# Tuning an antibody Fv against arsenate reductase ArsC

The target, ArsC from a Chloroflexota bacterium: MTAVATAPARILVLCTGNSCRSIMAEALFRELGDGRVVVQSAGSAPAGRINPRTEQVLDEAGIDHGWARSKSMSEFLDRQFDHVITVCDNAAEACPVFPGPAIRTHWSIPDPALATGAEEEQLVVYRSAMADLRGRIADFLARLDG

The starting Fv: VH: EVQLQESGPSLVKPSQTLSLTCSVTGDLIPLLGWSWIRKFPGNKLEYMGYINVLGKIEYHPSLKSRISITRDTSKNQYYLQLNSVTTEDTATYYCARFSGFYWGQGTSVTVSS VL: DIVLTQSPATLSVTPGDSVSLSCRASQSVGYKLHWYQQKSHESPRLLIKYDDILNSGIPSRFSGSGSGTDFTLSINSVETEDFGMYFCQQSKDKPLTFGGGTKLEIK

In silico complex, binder last:
């Protein structure tokens, strides 16, 4: 006898550019979700492409992102979500606001695209952002189970 | 600095299992993916497969029925097993960080009776 | 599978010449195209990542260009240590694939 499957939670992850943090988050949700979530990401001012350092950090971790593109949140205004997660730094930028009744979560994460210095120093900042997101996503998914 | 070193037999008989170890040294690295790549005589390179930071594994479709990649994070090692080898599996085998941005020295494996 | 076709198969040059090596993909790989050098008895060494980003520690005489399906590795003023094999590699789609290589040799 198979258990009755619950419908996956519908998640929208927002940042400004949809080129770094929210792309990392979408990729991590896809890898860790194991059928429990359906995730999309978007930006309030999309960059139009994914940052190459974001792609490198995902590639280094062996995390698939071939589906990824930078998208406007306007593409999702007619969709319903159970959760809307913003992954932006309120102290340094205007975080997007998405309308509707979804449960809202905010993860304050500095924009790694602002990193300066040598490539290796910049990549450390991108890796740190991804590690932070991984921890938050793991905790989020654990609460869905509970 | 990250360093990768392959170890295992240099000669394996047909139909046997090839087993290789990649030892990773450096202050590292549970957040990275790791791959096995081989170079055939004639300089053809082939990704064999990899294991990602979350333990998820992907194999080249042509090898899927006979390849196994595993890891032991406590020893900071990962492993290749290739079952039922033939002379066509003769190659230099490399361990590599994810897609090949860092490579081990390579180990030459001959499959011969 | 994405097939990468490198040309020419062999390129014979004199040190000081400037050269270009071609890699053509059977379908678009965007900018997820990387270049490696392999000298005799050595492991491959990453030169260029993501089309045109020079890897740390690689001399500036190396550069990458192109996009989509057609990519070029350029070497300005070839030095004696540059002779060897050059491979392109794509990371857009699985399985990850390499080109057949170009041998750069002394004329």
């Amino acid at each position: 006898m198979t258990a009755v499957a619950t419908a996956p939670a519908r998640i929208l992850v927002l940042c400004t550019g949809n080129s770094c943090r929210s792309i990392m988050a979408e990729a991590l949700f896809r890898e860790l979700g194991d059928g429990r979530v359906v995730v999309q990401s978007a930006g309030s001012a999309p960059a139009g492409r994914i940052n190459p350092r974001t792609e490198q950090v995902l590639d280094e971790a062996g995390i698939d992102h071939g589906w990824a593109r930078s998208k406007s949140m306007s593409e999702f205004l007619d969709r319903q979500f159970d959760h809307v997660i913003t992954v932006c730094d309120n102290a340094a930028e205007a975080c997007p606001v998405f309308p509707g009744p979804a449960i809202r979560t905010h993860w304050s994460i500095p924009d790694p695209a602002l990193a300066t210095g040598a490539e290796e120093e910049q990549l450390v900042v991108y890796r740190s952002a991804m590690a932070d997101l991984r921890g938050r996503i793991a905790d989020f998914l654990a609460r869905l189970d509970g | 600095e990250v360093q990768l070193q392959e170890s295992g037999p240099s000669l394996v008989k047909p139909s046997q299992t090839l087993s290789l170890t990649c030892s990773v040294t450096g202050d590292l690295i549970p957040l990275l993916g790791w791959s096995w790549i081989r170079k055939f005589p004639g300089n053809k390179l082939e990704y064999m497969g990899y294991i990602n930071v979350l333990g998820k594994i992907e194999y080249h479709p042509s090898l899927k029925s006979r390849i196994s990649i595993t890891r032991d994070t406590s020893k900071n090692q990962y492993y290749l097993q290739l079952n039922s080898v033939t002379t066509e599996d003769t190659a230099t085998y490399y361990c590599a960080r994810f897609s090949g941005f860092y490579w081990g020295q390579g180990t030459s494996v001959t499959v011969s009776s | 599978d994405i097939v990468l076709t490198q040309s020419p198969a062999t390129l014979s040059v004199t040190p000081g010449d400037s050269v270009s090596l071609s890699c053509r993909a059977s379908q678009s790989v965007g900018y997820k195209l990387h270049w490696y050098q392999q000298k005799s008895h050595e492991s491959p060494r990453l030169l260029i990542k993501y089309d045109d980003i020079l890897n740390s520690g690689i001399p500036s005489r190396f550069s990458g260009s192109g996009s989509g399906t057609d990519f070029t590795l350029s070497i300005n003023s070839v030095e004696t240590e540059d002779f060897g094999m050059y491979f392109c590699q794509q990371s857009k789609d699985k399985p990850l694939t390499f080109g057949g290589g170009t041998k750069l040799e002394i004329k």

The site is an acidic helical stretch of the target (E55, Q56, D59, E60, A61) and the following loop (G62 to H65), bordered by helical residues E31, L32, E119, R127 and R134. All structures and binding outcomes here are computed, and none is measured experimentally. Numbering runs sequentially along each chain, without an antibody scheme. Each candidate is built on the incumbent, the best design so far, and compared with it.

## 1. Heavy-chain N52->L + F98->V

Heavy-chain N52, in CDR-H2, hydrogen-bonds to target E31 and the G62 backbone. Heavy-chain F98, in CDR-H3, rests against target D59 and E60.

The model predicts that the pair weakens the interface, so the starting design stays. No reliable binding arrangement emerges. Leucine cannot make asparagine's side-chain hydrogen bonds and valine has less reach than phenylalanine, but their effects cannot be separated.

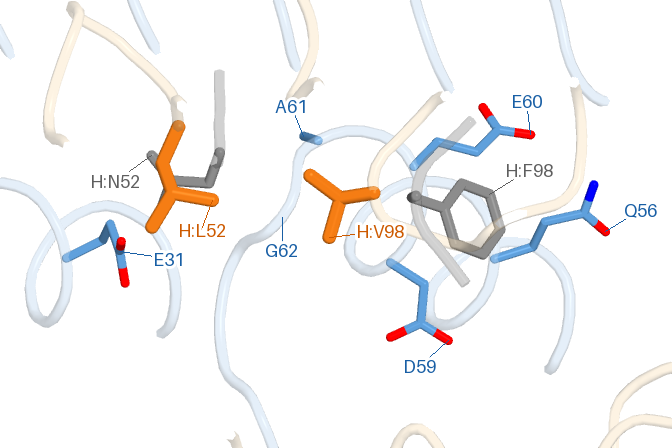
Heavy-chain N52->L + F98->V near target E31, D59, E60 and G62, with old side chains gray, new ones orange and target residues blue. These views use one predicted model apiece and draw its polar contacts as dashes; the description keeps to bonds found in a majority of the models.

## 2. Heavy-chain F98->M

The ring lying against target D59 and E60 is now replaced alone.

The predicted effect is strongly favorable, and this candidate becomes the incumbent. Methionine contacts target E60 and G62, and heavy-chain S99 also reaches E60. A flexible, unbranched side chain probably follows this helix-to-loop turn better than a rigid ring.

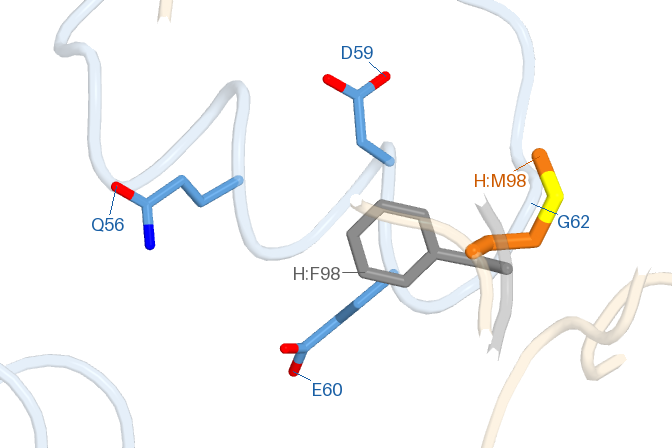
Heavy-chain F98->M with target D59, E60 and G62.

## 3. Heavy-chain N52->G

This replacement removes the side chain that bonds to target E31 and sits against G62.

The variant is predicted to lower affinity and is dropped. Glycine only grazes target A61 and G62, and heavy-chain K56 loses a hydrogen bond to the target E31 backbone. Asparagine likely helps seat CDR-H2 against the loop.

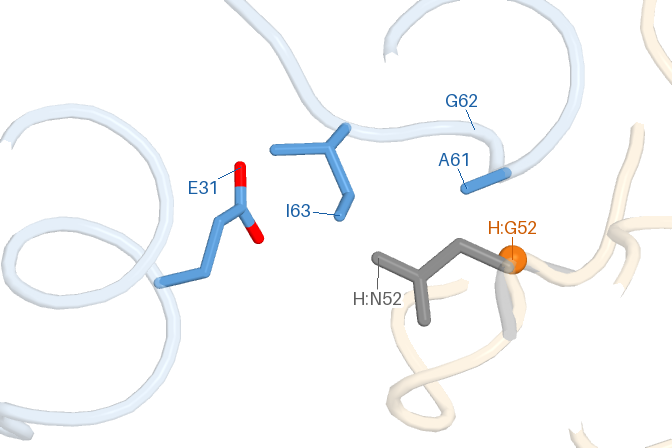
Heavy-chain N52->G with target E31, A61 and G62.

## 4. Light-chain Y50->K

Light-chain Y50, in CDR-L2, lies along target E55 and Q56 and hydrogen-bonds to D59.

The model leaves the interface about as strong as before, and the incumbent stands. Lysine still touches target E55 and forms a salt bridge with D59, but misses Q56. The charge pair may simply offset the lost aromatic contact.

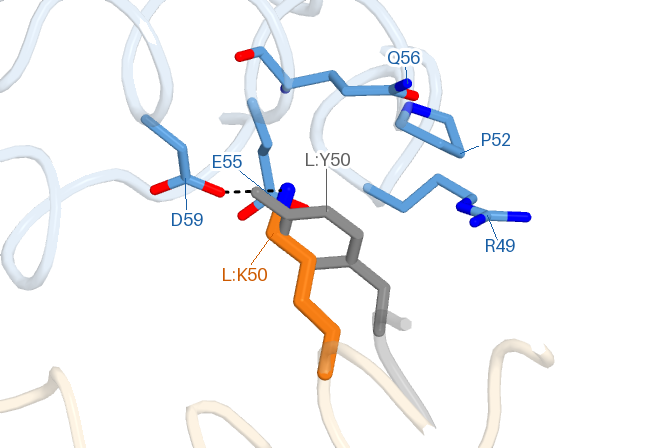
Light-chain Y50->K with target E55, Q56 and D59.

## 5. Heavy-chain S99->Y

Heavy-chain S99, in CDR-H3, touches target E60.

No appreciable effect is predicted, so serine stays. Tyrosine contacts and hydrogen-bonds to target D59 instead, while light-chain K49 loses its packing against Q56. The contacts seem to be redistributed without net benefit.

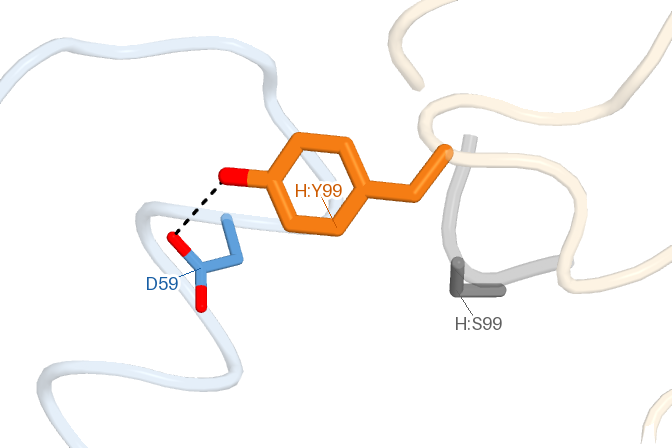
Heavy-chain S99->Y near target D59, with the old binder superimposed on the new pose.

## 6. Heavy-chain G33->N

Heavy-chain G33, in CDR-H1, makes a backbone-to-backbone hydrogen bond with target E60.

The variant is predicted to preserve affinity and is not adopted. Asparagine keeps that bond, adds bonds to the target D59 and E60 backbone, and touches G62. Losses elsewhere, including the bond from heavy-chain K56 to target E31, may cancel these gains.

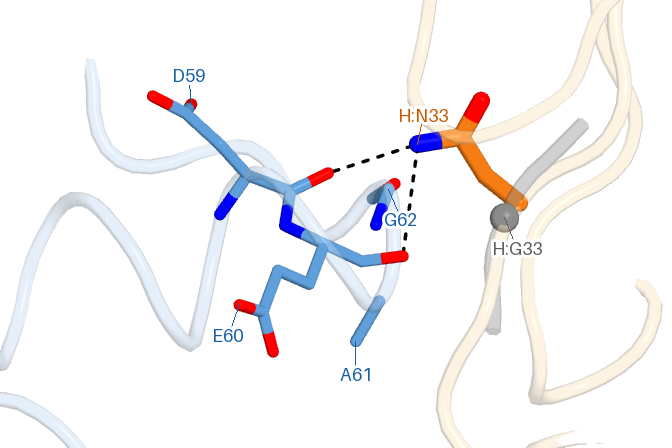
Heavy-chain G33->N with target D59, E60 and G62.

## 7. Heavy-chain V53->I + light-chain Y31->N

Heavy-chain V53, in CDR-H2, nestles against target A61 and I63 and bonds backbone-to-backbone with A61. Light-chain Y31, in CDR-L1, hydrogen-bonds to target E55 and the I50 backbone.

The model predicts a stronger interface, and both replacements enter the incumbent. Isoleucine keeps valine's contacts and gains a hydrogen bond from its backbone to target R134, while asparagine makes no lasting contact. A fuller hydrophobic fit is plausible, but neither replacement can be credited alone.

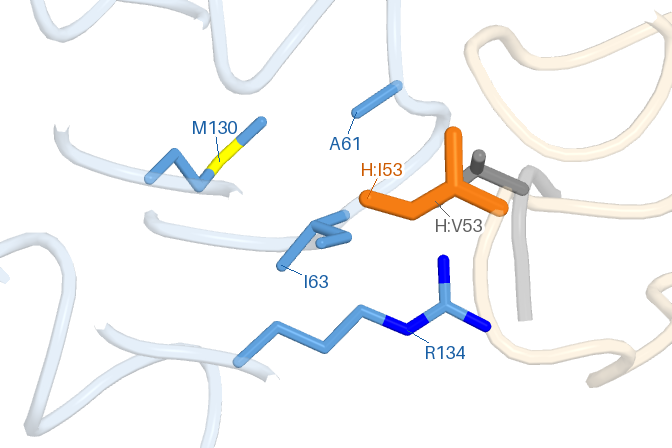
Heavy-chain V53->I with target A61, I63 and R134.

## 8. Heavy-chain G33->L

The glycine bonded to the target E60 backbone now receives a hydrophobic side chain.

The prediction is strongly unfavorable, and glycine stays. Leucine keeps the backbone bond and touches target G62, but heavy-chain Y50, N52 and K56 lose interactions with target G62, E31 and D34, respectively. Leucine probably crowds CDR-H2 without offering the compensating hydrogen bonds that asparagine makes.

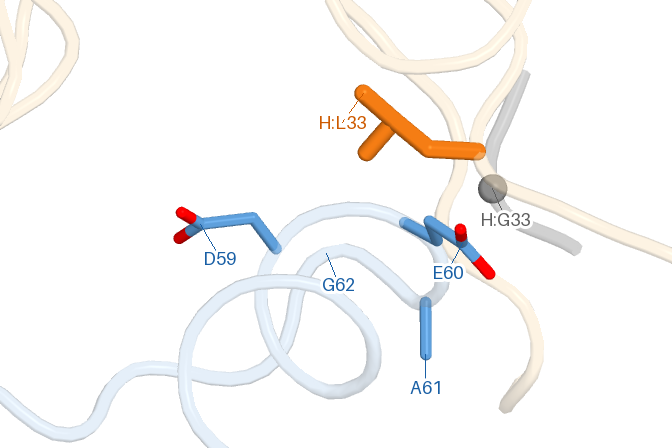
Heavy-chain G33->L with target D59, E60 and G62.

## 9. Heavy-chain L54->F

Heavy-chain L54, in CDR-H2, sits against target E31, L32 and R134.

Predicted affinity is essentially preserved, so leucine remains. The ring additionally reaches target L28 and I63, but heavy-chain I53 loses its bond to R134. This largely hydrophobic patch appears to accept extra bulk without rewarding it.

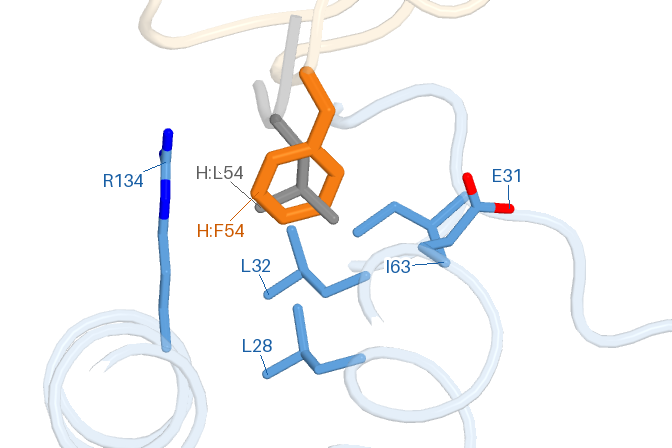
Heavy-chain L54->F with target L28, E31, L32, I63 and R134.

## 10. Heavy-chain L54->Q + light-chain K94->Q

The leucine against target E31, L32 and R134 changes along with light-chain K94, in CDR-L3, which only brushes target D64.

The model predicts a much weaker interface, and the pair is discarded. Heavy-chain Q54 still touches target E31 and L32 and hydrogen-bonds to R134, while light-chain Q94 has no stable partner. Heavy-chain S99 also loses hold of target E60. Placing an amide against a hydrophobic patch may be costly, though the lost positive charge could contribute.

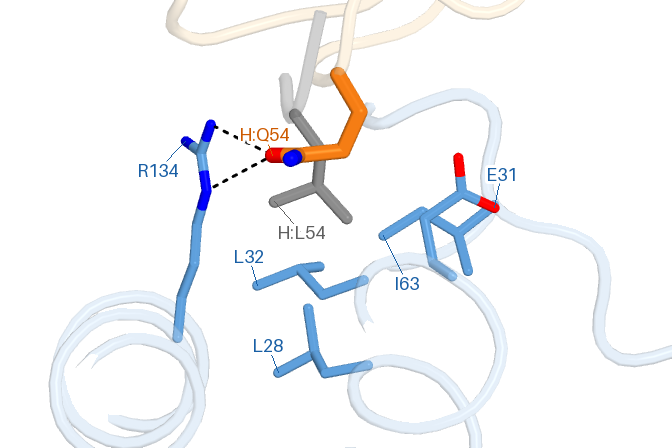
Heavy-chain L54->Q with target E31, L32 and R134.

## 11. Heavy-chain S99->R + light-chain K49->R

In the incumbent, heavy-chain S99 touches target E60 and bonds to its backbone. Light-chain K49, a framework residue, forms a salt bridge with target E119.

The pair is predicted to be strongly unfavorable and is not kept. Heavy-chain R99 leaves target E60 for G62 and a salt bridge with D64. Light-chain R49 keeps the bridge to target E119 and bonds to Q56. Meanwhile heavy-chain I53 and K56 lose their links to target R134 and D34, suggesting a shifted fit that cannot be assigned to either arginine.

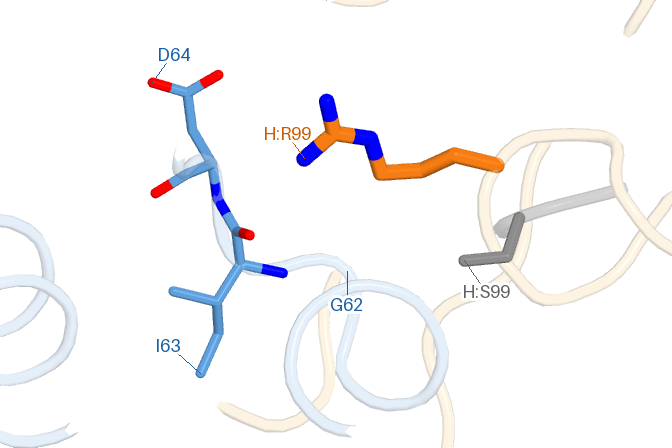
Heavy-chain S99->R near target G62 and D64, with the old binder superimposed on the new pose.

## 12. Heavy-chain L32->F

Heavy-chain L32, in CDR-H1, leans against target E60.

The variant is predicted to enhance affinity and becomes the incumbent. Phenylalanine contacts both target E60 and R127, and aromatic rings often pair well with arginine. That benefit apparently outweighs losing the bond from heavy-chain N52 to target E31 and the contacts of heavy-chain S99 with target E60.

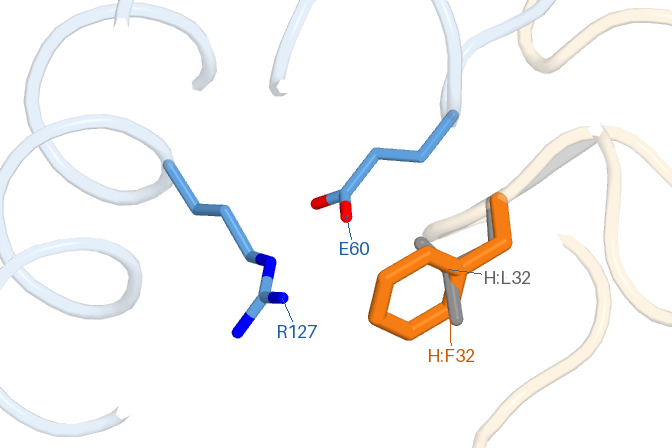
Heavy-chain L32->F with target E60 and R127.

## 13. Light-chain K49->E

This replacement reverses the charge of the lysine paired with target E119.

The model predicts little change in interface strength, and lysine is retained. Glutamate sits near the like-charged target E119, and heavy-chain R97 loses its salt bridge with target E60. Heavy-chain S99 regains target E60 and light-chain K32 settles against target H65, which may compensate. The E119 bridge appears dispensable.

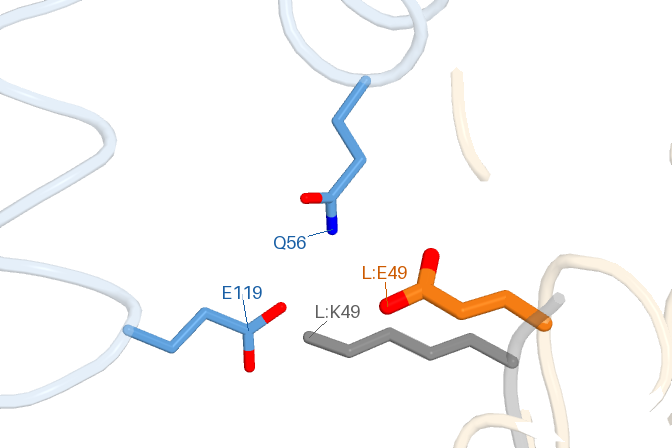
Light-chain K49->E with target Q56 and E119.

## 14. Heavy-chain G100->T + light-chain K94->R

Heavy-chain G100, in CDR-H3, has no consistent target contact, and light-chain K94 just skims target D64.

The predicted effect is negligible, so the incumbent stands. Threonine stays clear of the target, while arginine forms a salt bridge with target D64. The new contacts do not explain the lack of gain, although an exposed charge pair often contributes little.

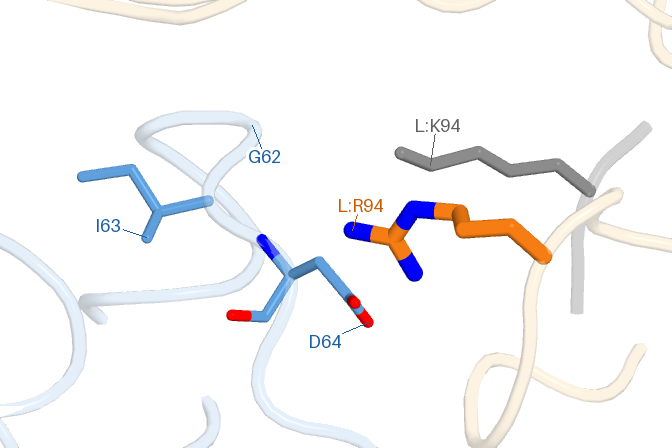
Light-chain K94->R with target G62, I63 and D64.

## The resulting design

The best design is candidate 12, carrying heavy-chain L32->F + V53->I + F98->M and light-chain Y31->N. Its interface is modelled with confidence, and it is predicted to bind far better than the starting Fv.

Its sequence: VH: EVQLQESGPSLVKPSQTLSLTCSVTGDLIPLFGWSWIRKFPGNKLEYMGYINILGKIEYHPSLKSRISITRDTSKNQYYLQLNSVTTEDTATYYCARMSGFYWGQGTSVTVSS VL: DIVLTQSPATLSVTPGDSVSLSCRASQSVGNKLHWYQQKSHESPRLLIKYDDILNSGIPSRFSGSGSGTDFTLSINSVETEDFGMYFCQQSKDKPLTFGGGTKLEIK

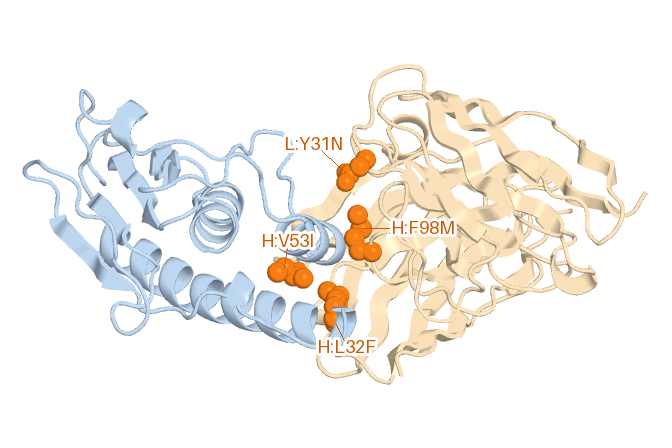
The final complex, with the target pale blue, the binder pale orange and side chains that differ from the start as orange spheres.

## What this target wants

The predictions favor a close heavy-chain fit around target E60 to I63. That means flexible methionine at heavy-chain 98, an aromatic ring at 32 reaching target R127, and asparagine at 52 bonding to the target G62 backbone. Glycine suffices at heavy-chain 33, where asparagine is also tolerated. Heavy-chain 53 and 54 suit hydrophobic residues facing target A61, I63 and L32, with isoleucine at 53 supported only alongside light-chain Y31->N.

Light-chain K32 and Y50 supply salt bridges and hydrogen bonds around target E55 and D59, and lysine serves about as well at light-chain 50. Despite the acidic surface, no candidate that adds a salt bridge to target D59 or D64 improves the prediction.

The predictions argue against leucine at heavy-chain 33 and glycine at heavy-chain 52. They also disfavor heavy-chain N52->L + F98->V, heavy-chain L54->Q + light-chain K94->Q, and heavy-chain S99->R + light-chain K49->R, though these warnings apply only to the pairs as tested.